The target is a DUF86 domain-containing protein from Flavobacteriales. Its binding site is a mostly helical surface where leucines and isoleucines lie beside charged residues, and the binder is a nanobody (VHH). All structures and outcomes here are computed predictions, so experiments could tell a different story.

Target sequence: MKHNLGNLERINHILDAIEKIEIITENISMETFNSNMEKYLSVERLLEIIGEAANHISEEVLYDEDNSTPWKLIIGLRNILSHEYFRVDSKTIYQLATKDIVPLKKEILRIKNKLENN

Starting nanobody: EVQLLESGGGLVQPGGSLRLSCAASGFTDYILIMSWVRQAPGKGPEWVSGISYDGSSTYYADSVKGRFTISRDNSKNTLYLQMNSLRAEDTAVYYCAKGLKFYSSYVEIYRGQGTLVTVSS

Predicted starting complex, target first:
């Protein structure tokens, strides 16, 4: 039961990072994003935070029976951004931040609601 | 150490076929998918096709669906791309790559040296 409080804190960290990514990328073109090092480096760091927080959530919470979300891939991206960031270009960061973050947010909200109702 | 070595490129006429191979060695993290990425002269890279580590899932860009088939032989640690009904617009350097596939994005981590495919009369 204490693990659910820790899990909820990490889930909230993920949601907060996603919301910050949404603010940074609101109505931004790929060209503007690619030319703004502060924006793409900030989004990179926020993606790392998402992966780090996910890595500390218990598997039973993240990997329920019908979960198709690629959490292992998201955690894997954190490792790459920490050690090989030069291999991930700003175009890719933009696409992750504006396209892939959408279904991720939906899933993290679903998990949060499930834990709060238990 | 990850090593990716492509082969099988060459000159082929429109409508022809070609089979690319990629010998892979080193890192065997099953979370990474293997992919083919191509880059035509003067253009940015285009992800073409990918296959999961165990071969259970294959993915194709719309531009190649129905013409290209990705496969792998895990006993030889080799990736293949069978390219049929080739068109001039398929002319590019083709790279074998390993990376992470998210919902709509491919994050390339490793890439080979490439093999040139030229489709020309």
């Amino acid at each position: 039961m204490k693990h659910n409080l820790g899990n909820l804190e990490r889930i909230n960290h993920i949601l907060d990072a996603i919301e910050k990514i949404e603010i940074i990328t609101e109505n931004i073109s790929m060209e503007t994003f690619n030319s703004n090092m502060e924006k793409y480096l900030s989004v990179e760091r926020l993606l790392e935070i998402i992966g780090e927080a996910a890595n500390h959530i218990s598997e039973e919470v993240l990997y329920d029976e019908d979960n198709s979300t690629p959490w292992k891939l998201i955690i894997g991206l954190r490792n790459i951004l920490s050690h090989e960031y030069f291999r991930v270009d700003s175009k890719t960061i933009y696409q992750l931040a504006t396209k892939d973050i959408v279904p991720l947010k939906k899933e993290i909200l679903r998990i949060k609601n499930k834990l709060e109702n238990n | 150490e990850v090593q990716l070595l492509e082969s099988g490129g060459g000159l082929v006429q429109p409508g022809g076929s070609l089979r690319l191979s990629c010998a892979a060695s080193g890192f065997t993290d099953y979370i990474l998918i293997m992919s083919w990425v191509r880059q035509a002269p003067g253009k940015g890279p285009e992800w073409v096709s990918g296959i999961s580590y165990d071969g259970s899932s294959t993915y194709y860009a719309d531009s190649v669906k129905g013409r290209f088939t990705i496969s792998r032989d895990n006993s030889k640690n080799t990736l293949y791309l069978q390219m049929n009904s080739l068109r001039a617009e398929d002319t590019a350097v083709y790279y074998c790559a390993k990376g992470l596939k998210f919902y709509s994005s491919y994050v390339e981590i490793y890439r080979g040296q490439g093999t040139l495919v030229t489709v020309s009369s």

Numbering is sequential along each chain and follows no antibody scheme. The nanobody meets the target through Ile31 in its first binding loop, CDR1, and several residues in its third, CDR3. Each mutant is made from, and compared with, the best design so far, called the reference.

The first mutant has valine in place of Leu100, a CDR3 residue resting against the target's Leu77 and Ile80. It ranks worse than the start, which remains the reference. No reliable pose is predicted, but valine is shorter and may struggle to reach those hydrophobic partners.

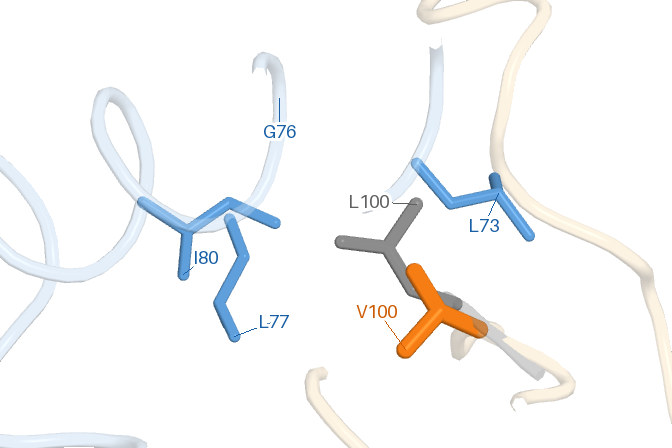
Valine in place of Leu100 near target Leu77 and Ile80, with the old side chain gray, the new one orange and target residues blue. These views use one predicted model apiece and draw its polar contacts as dashes; the text follows the consensus of the predictions, so the two can differ.

Next come valine in place of Ile31 and asparagine in place of Tyr103. Ile31 touches target Lys72 and Leu73. Tyr103, in CDR3, lies against target Thr69, Pro70, Asp100 and Pro103, with a hydrogen bond to Thr69 and a backbone hydrogen bond to Asp100. The modelled interaction gets stronger, and both mutations enter the reference. Val31 keeps the same partners, while Asn103 retains only the backbone bond. The pose shifts, and binder Val107 leaves target Thr92. Removing the ring may let the loop settle more comfortably, though this pair alone cannot assign the credit.

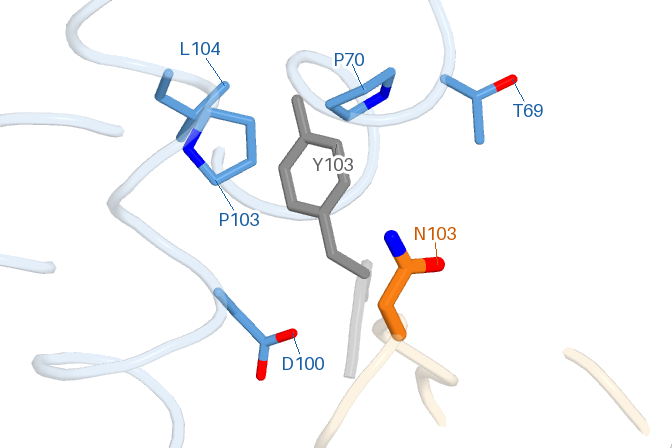
Asparagine in place of Tyr103, with target Thr69, Pro70, Asp100 and Pro103.

Glycine in place of Ser105 changes a CDR3 residue that touches target Leu96 and hydrogen-bonds to target Asp100 through both backbone and side chain. This mutant ranks far worse and is dropped. Its pose is uncertain, but glycine lacks the hydroxyl that suits a carboxylate, and it probably loosens the loop too.

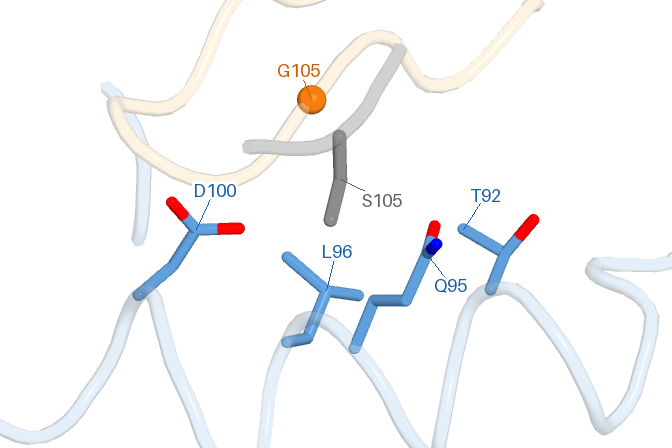
Glycine in place of Ser105, beside target Leu96 and Asp100.

Another mutant combines tryptophan in place of Phe102 with phenylalanine in place of Ile109, both in CDR3. Phe102 sits among target Leu73, Ile74, Leu77, Leu96 and Asp100, while Ile109 touches target Ile80. The modelled interaction becomes much weaker, and the reference stands. There is no dependable structure to inspect. Both replacements add bulk, so crowding at either position is plausible.

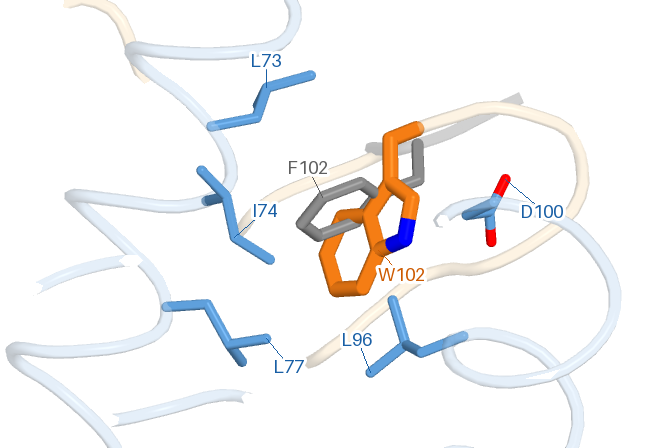
Tryptophan in place of Phe102, among target Leu73, Ile74, Leu77 and Leu96.

Isoleucine in place of Leu100 is paired with phenylalanine in place of Tyr110. In this reference Leu100 lies along target Leu73, Gly76, Leu77 and Ile80, whereas Tyr110, in CDR3, has no lasting contact with the target. The pair ranks worse and is set aside, its pose unresolved. Isoleucine, like valine, branches next to the backbone and may fit this helix less well than leucine, although losing the tyrosine hydroxyl could also matter.

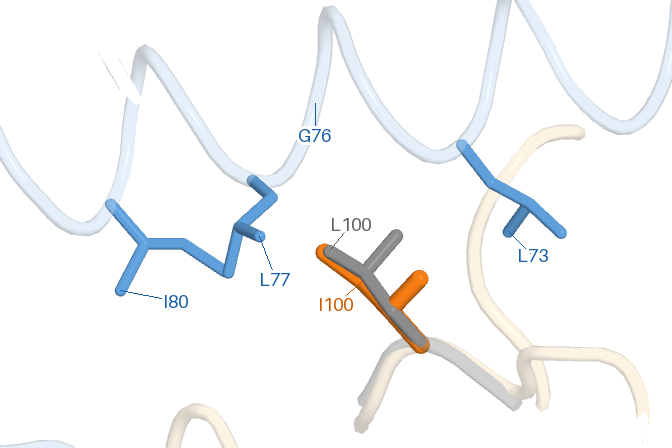
Isoleucine in place of Leu100, along target Leu73, Gly76, Leu77 and Ile80.

Arginine in place of Phe102 exchanges the ring that lies among the target's leucines and Ile74 for a long, positively charged side chain. The result is a far weaker modelled interaction, so phenylalanine stays. Arginine's contacts cannot be assigned. Target Asp100 is nearby, but any attraction to it probably fails to repay the cost of putting a charge in a mostly hydrophobic pocket.

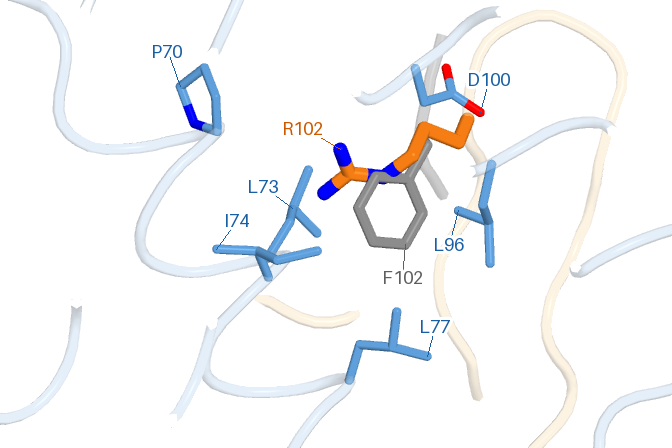
Arginine in place of Phe102, with target Leu73, Leu77, Leu96 and Asp100.

Threonine in place of Phe102 comes with leucine in place of Val107. The old residues share target Leu77, which lines the pocket around Phe102 and also touches Val107 of CDR3. This combination ranks far worse and is discarded without a trustworthy pose. Small, polar threonine would leave much of the pocket unfilled, though the larger side chain at 107 may contribute.

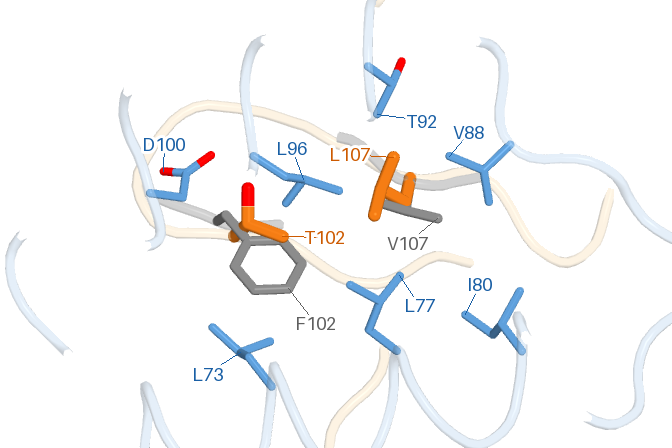
Threonine in place of Phe102 and leucine in place of Val107, near target Leu77, Val88 and Leu96.

Tyrosine in place of Asn103 restores the starting residue where asparagine makes only a backbone hydrogen bond to target Asp100. The modelled interaction weakens, and Asn103 is kept. The pose shifts, with tyrosine holding the backbone bond, bonding again to target Thr69 and touching target Pro70, Asp100 and Pro103. Since binder Val31 is unchanged, this comparison isolates position 103. The added contacts do not explain the lower rank; perhaps accommodating the ring costs the rest of the loop some of its fit.

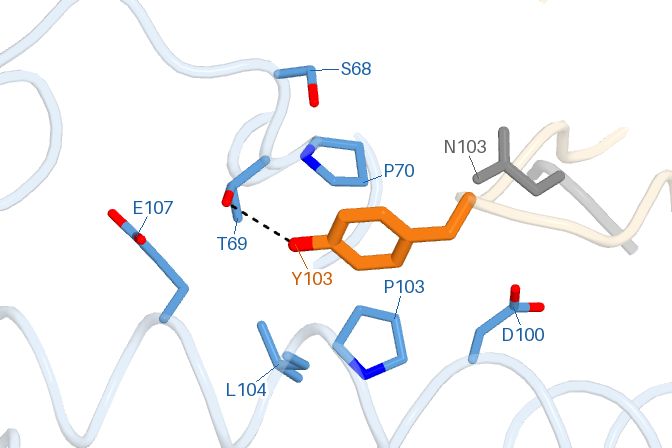
Tyrosine in place of Asn103, beside target Thr69, Pro70, Asp100 and Pro103.

The next mutant carries leucine in place of Val31, which touches target Lys72 and Leu73, and leucine in place of Phe102, in the pocket that Leu73 helps form. It ranks far worse, and neither mutation is retained. The new contacts are uncertain. Leucine is hydrophobic but lacks a broad, flat ring, so shape may matter at 102, although the CDR1 mutation could share the blame.

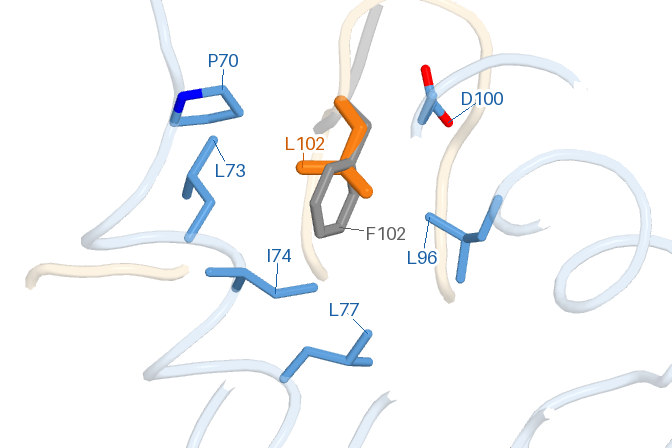
Leucine in place of Phe102, among target Leu73, Ile74, Leu77 and Leu96.

Methionine in place of Ser105 puts a long, nonpolar side chain where serine touches target Leu96 and bonds to target Asp100. The modelled interaction gets much weaker, leaving the reference unchanged. No clear pose emerges. Glycine is smaller than serine and methionine larger, yet both fare badly, which suggests that the missing hydroxyl is their common problem.

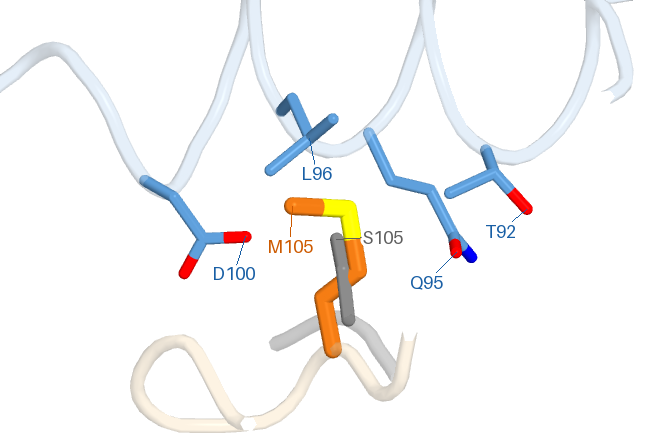
Methionine in place of Ser105, near target Gln95, Leu96 and Asp100.

Leucine in place of Phe102 now appears with valine in place of Ile109, trimming both the residue between target Leu73 and Leu96 and the one on target Ile80. The mutant ranks far worse and is not carried forward. Its binding geometry is unresolved. Both mutants with leucine at 102 fall sharply despite different accompanying mutations, making loss of the ring the likelier cause.

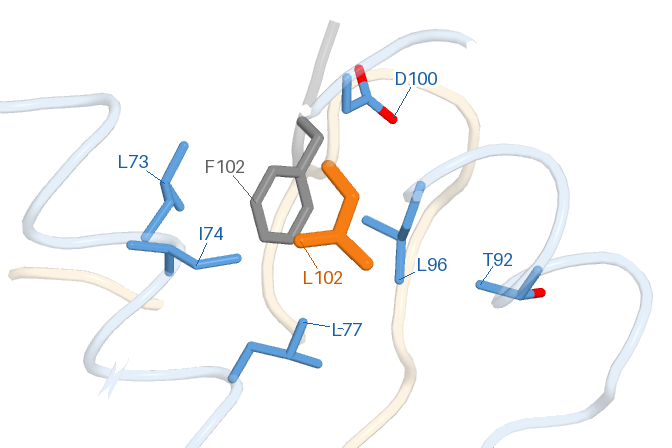
Leucine in place of Phe102, with target Leu73, Leu77, Thr92 and Leu96.

Histidine in place of Tyr106 alters a CDR3 residue that only grazes target Thr92. A much weaker modelled interaction follows, and tyrosine stays. The mutant cannot be placed reliably, and so slight a contact does not explain the loss. Tyrosine may instead support the shape of the loop.

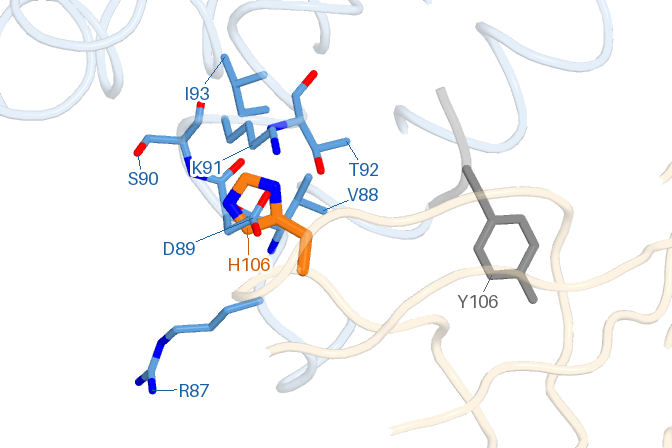
Histidine in place of Tyr106, near target Val88, Asp89 and Thr92.

Lysine in place of Phe102 and lysine in place of Tyr110 add positive charge at the target's leucine-lined pocket and at a position with no regular target partner. Together they rank far worse, so the reference holds. No convincing pose is available, but burying lysine at 102 would probably be costly, as with arginine. The effect at 110 cannot be separated out.

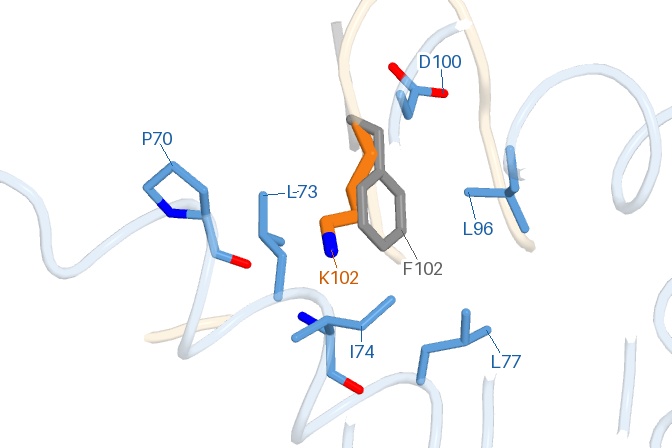
Lysine in place of Phe102, among target Leu73, Leu77, Leu96 and Asp100.

Aspartate in place of Leu100 is combined with glycine in place of Ser104. The leucine covers the target helix between Leu73 and Ile80, and the CDR3 serine touches target Lys99 and makes a backbone hydrogen bond to target Asp100. The modelled interaction is far weaker, and both mutations are dropped. With the pose in doubt, likely causes are a carboxylate facing a hydrophobic surface, a more flexible loop, or both.

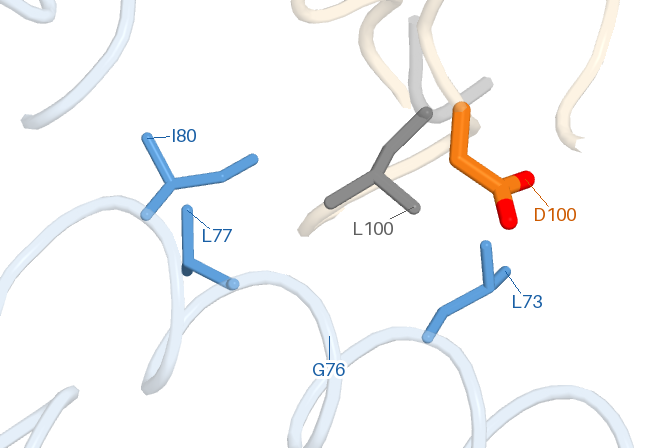
Aspartate in place of Leu100, along target Leu73, Gly76, Leu77 and Ile80.

Valine in place of Phe102 and asparagine in place of Ser105 change two residues that both contact target Leu96 and Asp100. This mutant ranks far worse than the reference, which is kept. Its contacts are unknown. Valine probably underfills the pocket, and asparagine, although polar, may not reproduce the geometry of serine's hydrogen bond.

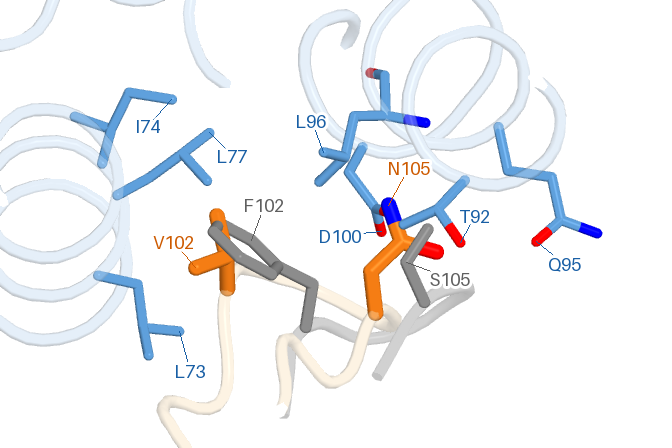
Valine in place of Phe102 and asparagine in place of Ser105, with target Leu77, Leu96 and Asp100.

Glutamine in place of Asn103 lengthens by one methylene a residue whose only contact is the backbone bond to target Asp100. The modelled interaction strengthens, making this mutant the reference. Gln103 forms the same bond and the pose shifts. Its contacts offer no explanation for the gain, though glutamine may favor a slightly different loop conformation.

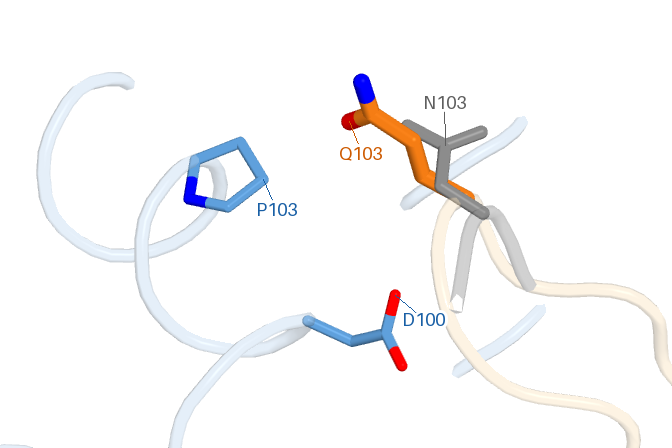
Glutamine in place of Asn103, beside target Asp100 and Pro103.

Phenylalanine in place of Ser104 brings a large ring to the position that touches target Lys99 and has a backbone bond to target Asp100. The mutant ranks better and becomes the reference. Phe104 keeps those contacts, also lies against Asp100, and adds a backbone hydrogen bond with target Gln95. Lysine has a long hydrocarbon stem beneath its charged tip, and a ring may cover that stem better than serine can.

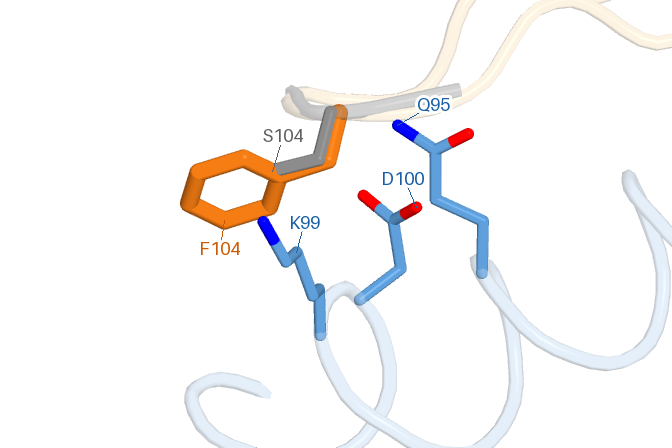
Phenylalanine in place of Ser104, with target Gln95, Lys99 and Asp100.

Isoleucine in place of Val31 is paired with valine in place of Ile109. Val31 touches target Lys72 and Leu73, and Ile109 now touches target Ile80 and Phe86. The modelled interaction gets stronger, and both mutations are kept. Ile31 has the same partners, Val109 holds Ile80 but loses Phe86, and binder Leu100 regains a contact with target Ile80. A small repacking along the helix may be responsible, but neither mutation can be credited alone.

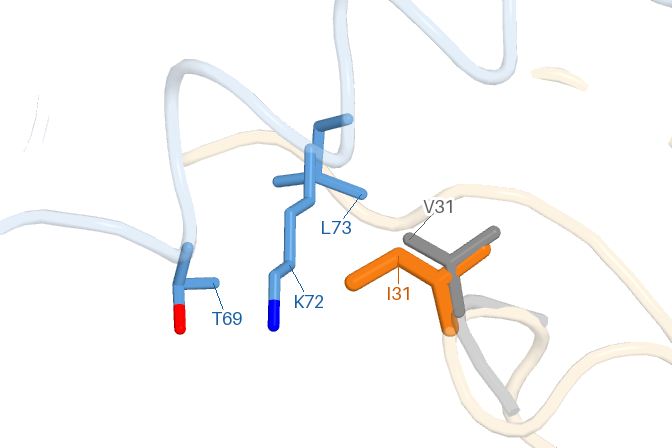
Isoleucine in place of Val31, near target Thr69, Lys72 and Leu73.

That mutant is the best design overall, ranking far better than the start, with a confidently predicted interface. It differs from the start by glutamine in place of Tyr103, phenylalanine in place of Ser104 and valine in place of Ile109.

Final nanobody: EVQLLESGGGLVQPGGSLRLSCAASGFTDYILIMSWVRQAPGKGPEWVSGISYDGSSTYYADSVKGRFTISRDNSKNTLYLQMNSLRAEDTAVYYCAKGLKFQFSYVEVYRGQGTLVTVSS

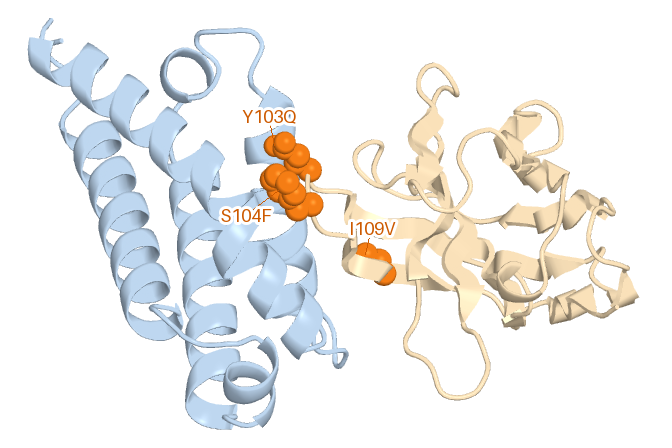
The whole final complex, with the target pale blue, the binder pale orange and the side chains that differ from the start as orange spheres.

The predictions favor a binder whose CDR3 covers the target's hydrophobic helices while hydrogen-bonding to target Asp100. Binder position 102 is best served by phenylalanine, set among target Leu73, Ile74, Leu77 and Leu96, and position 100 by leucine, reaching target Leu77 and Ile80. Binder residues 103 to 105 make backbone bonds to Asp100, with glutamine preferred at 103, phenylalanine at 104 against target Lys99, and serine at 105 supplying a hydroxyl. The binder's aliphatic Ile31, Val107 and Val109 complete the surface, though their individual preferences are less certain.

The same predictions argue against replacing binder Phe102, Ser105 or Tyr106, shortening Leu100, or putting charge against the hydrophobic patch. They also disfavor tyrosine at binder position 103, even though it touches more of the target than the amide side chains that outrank it.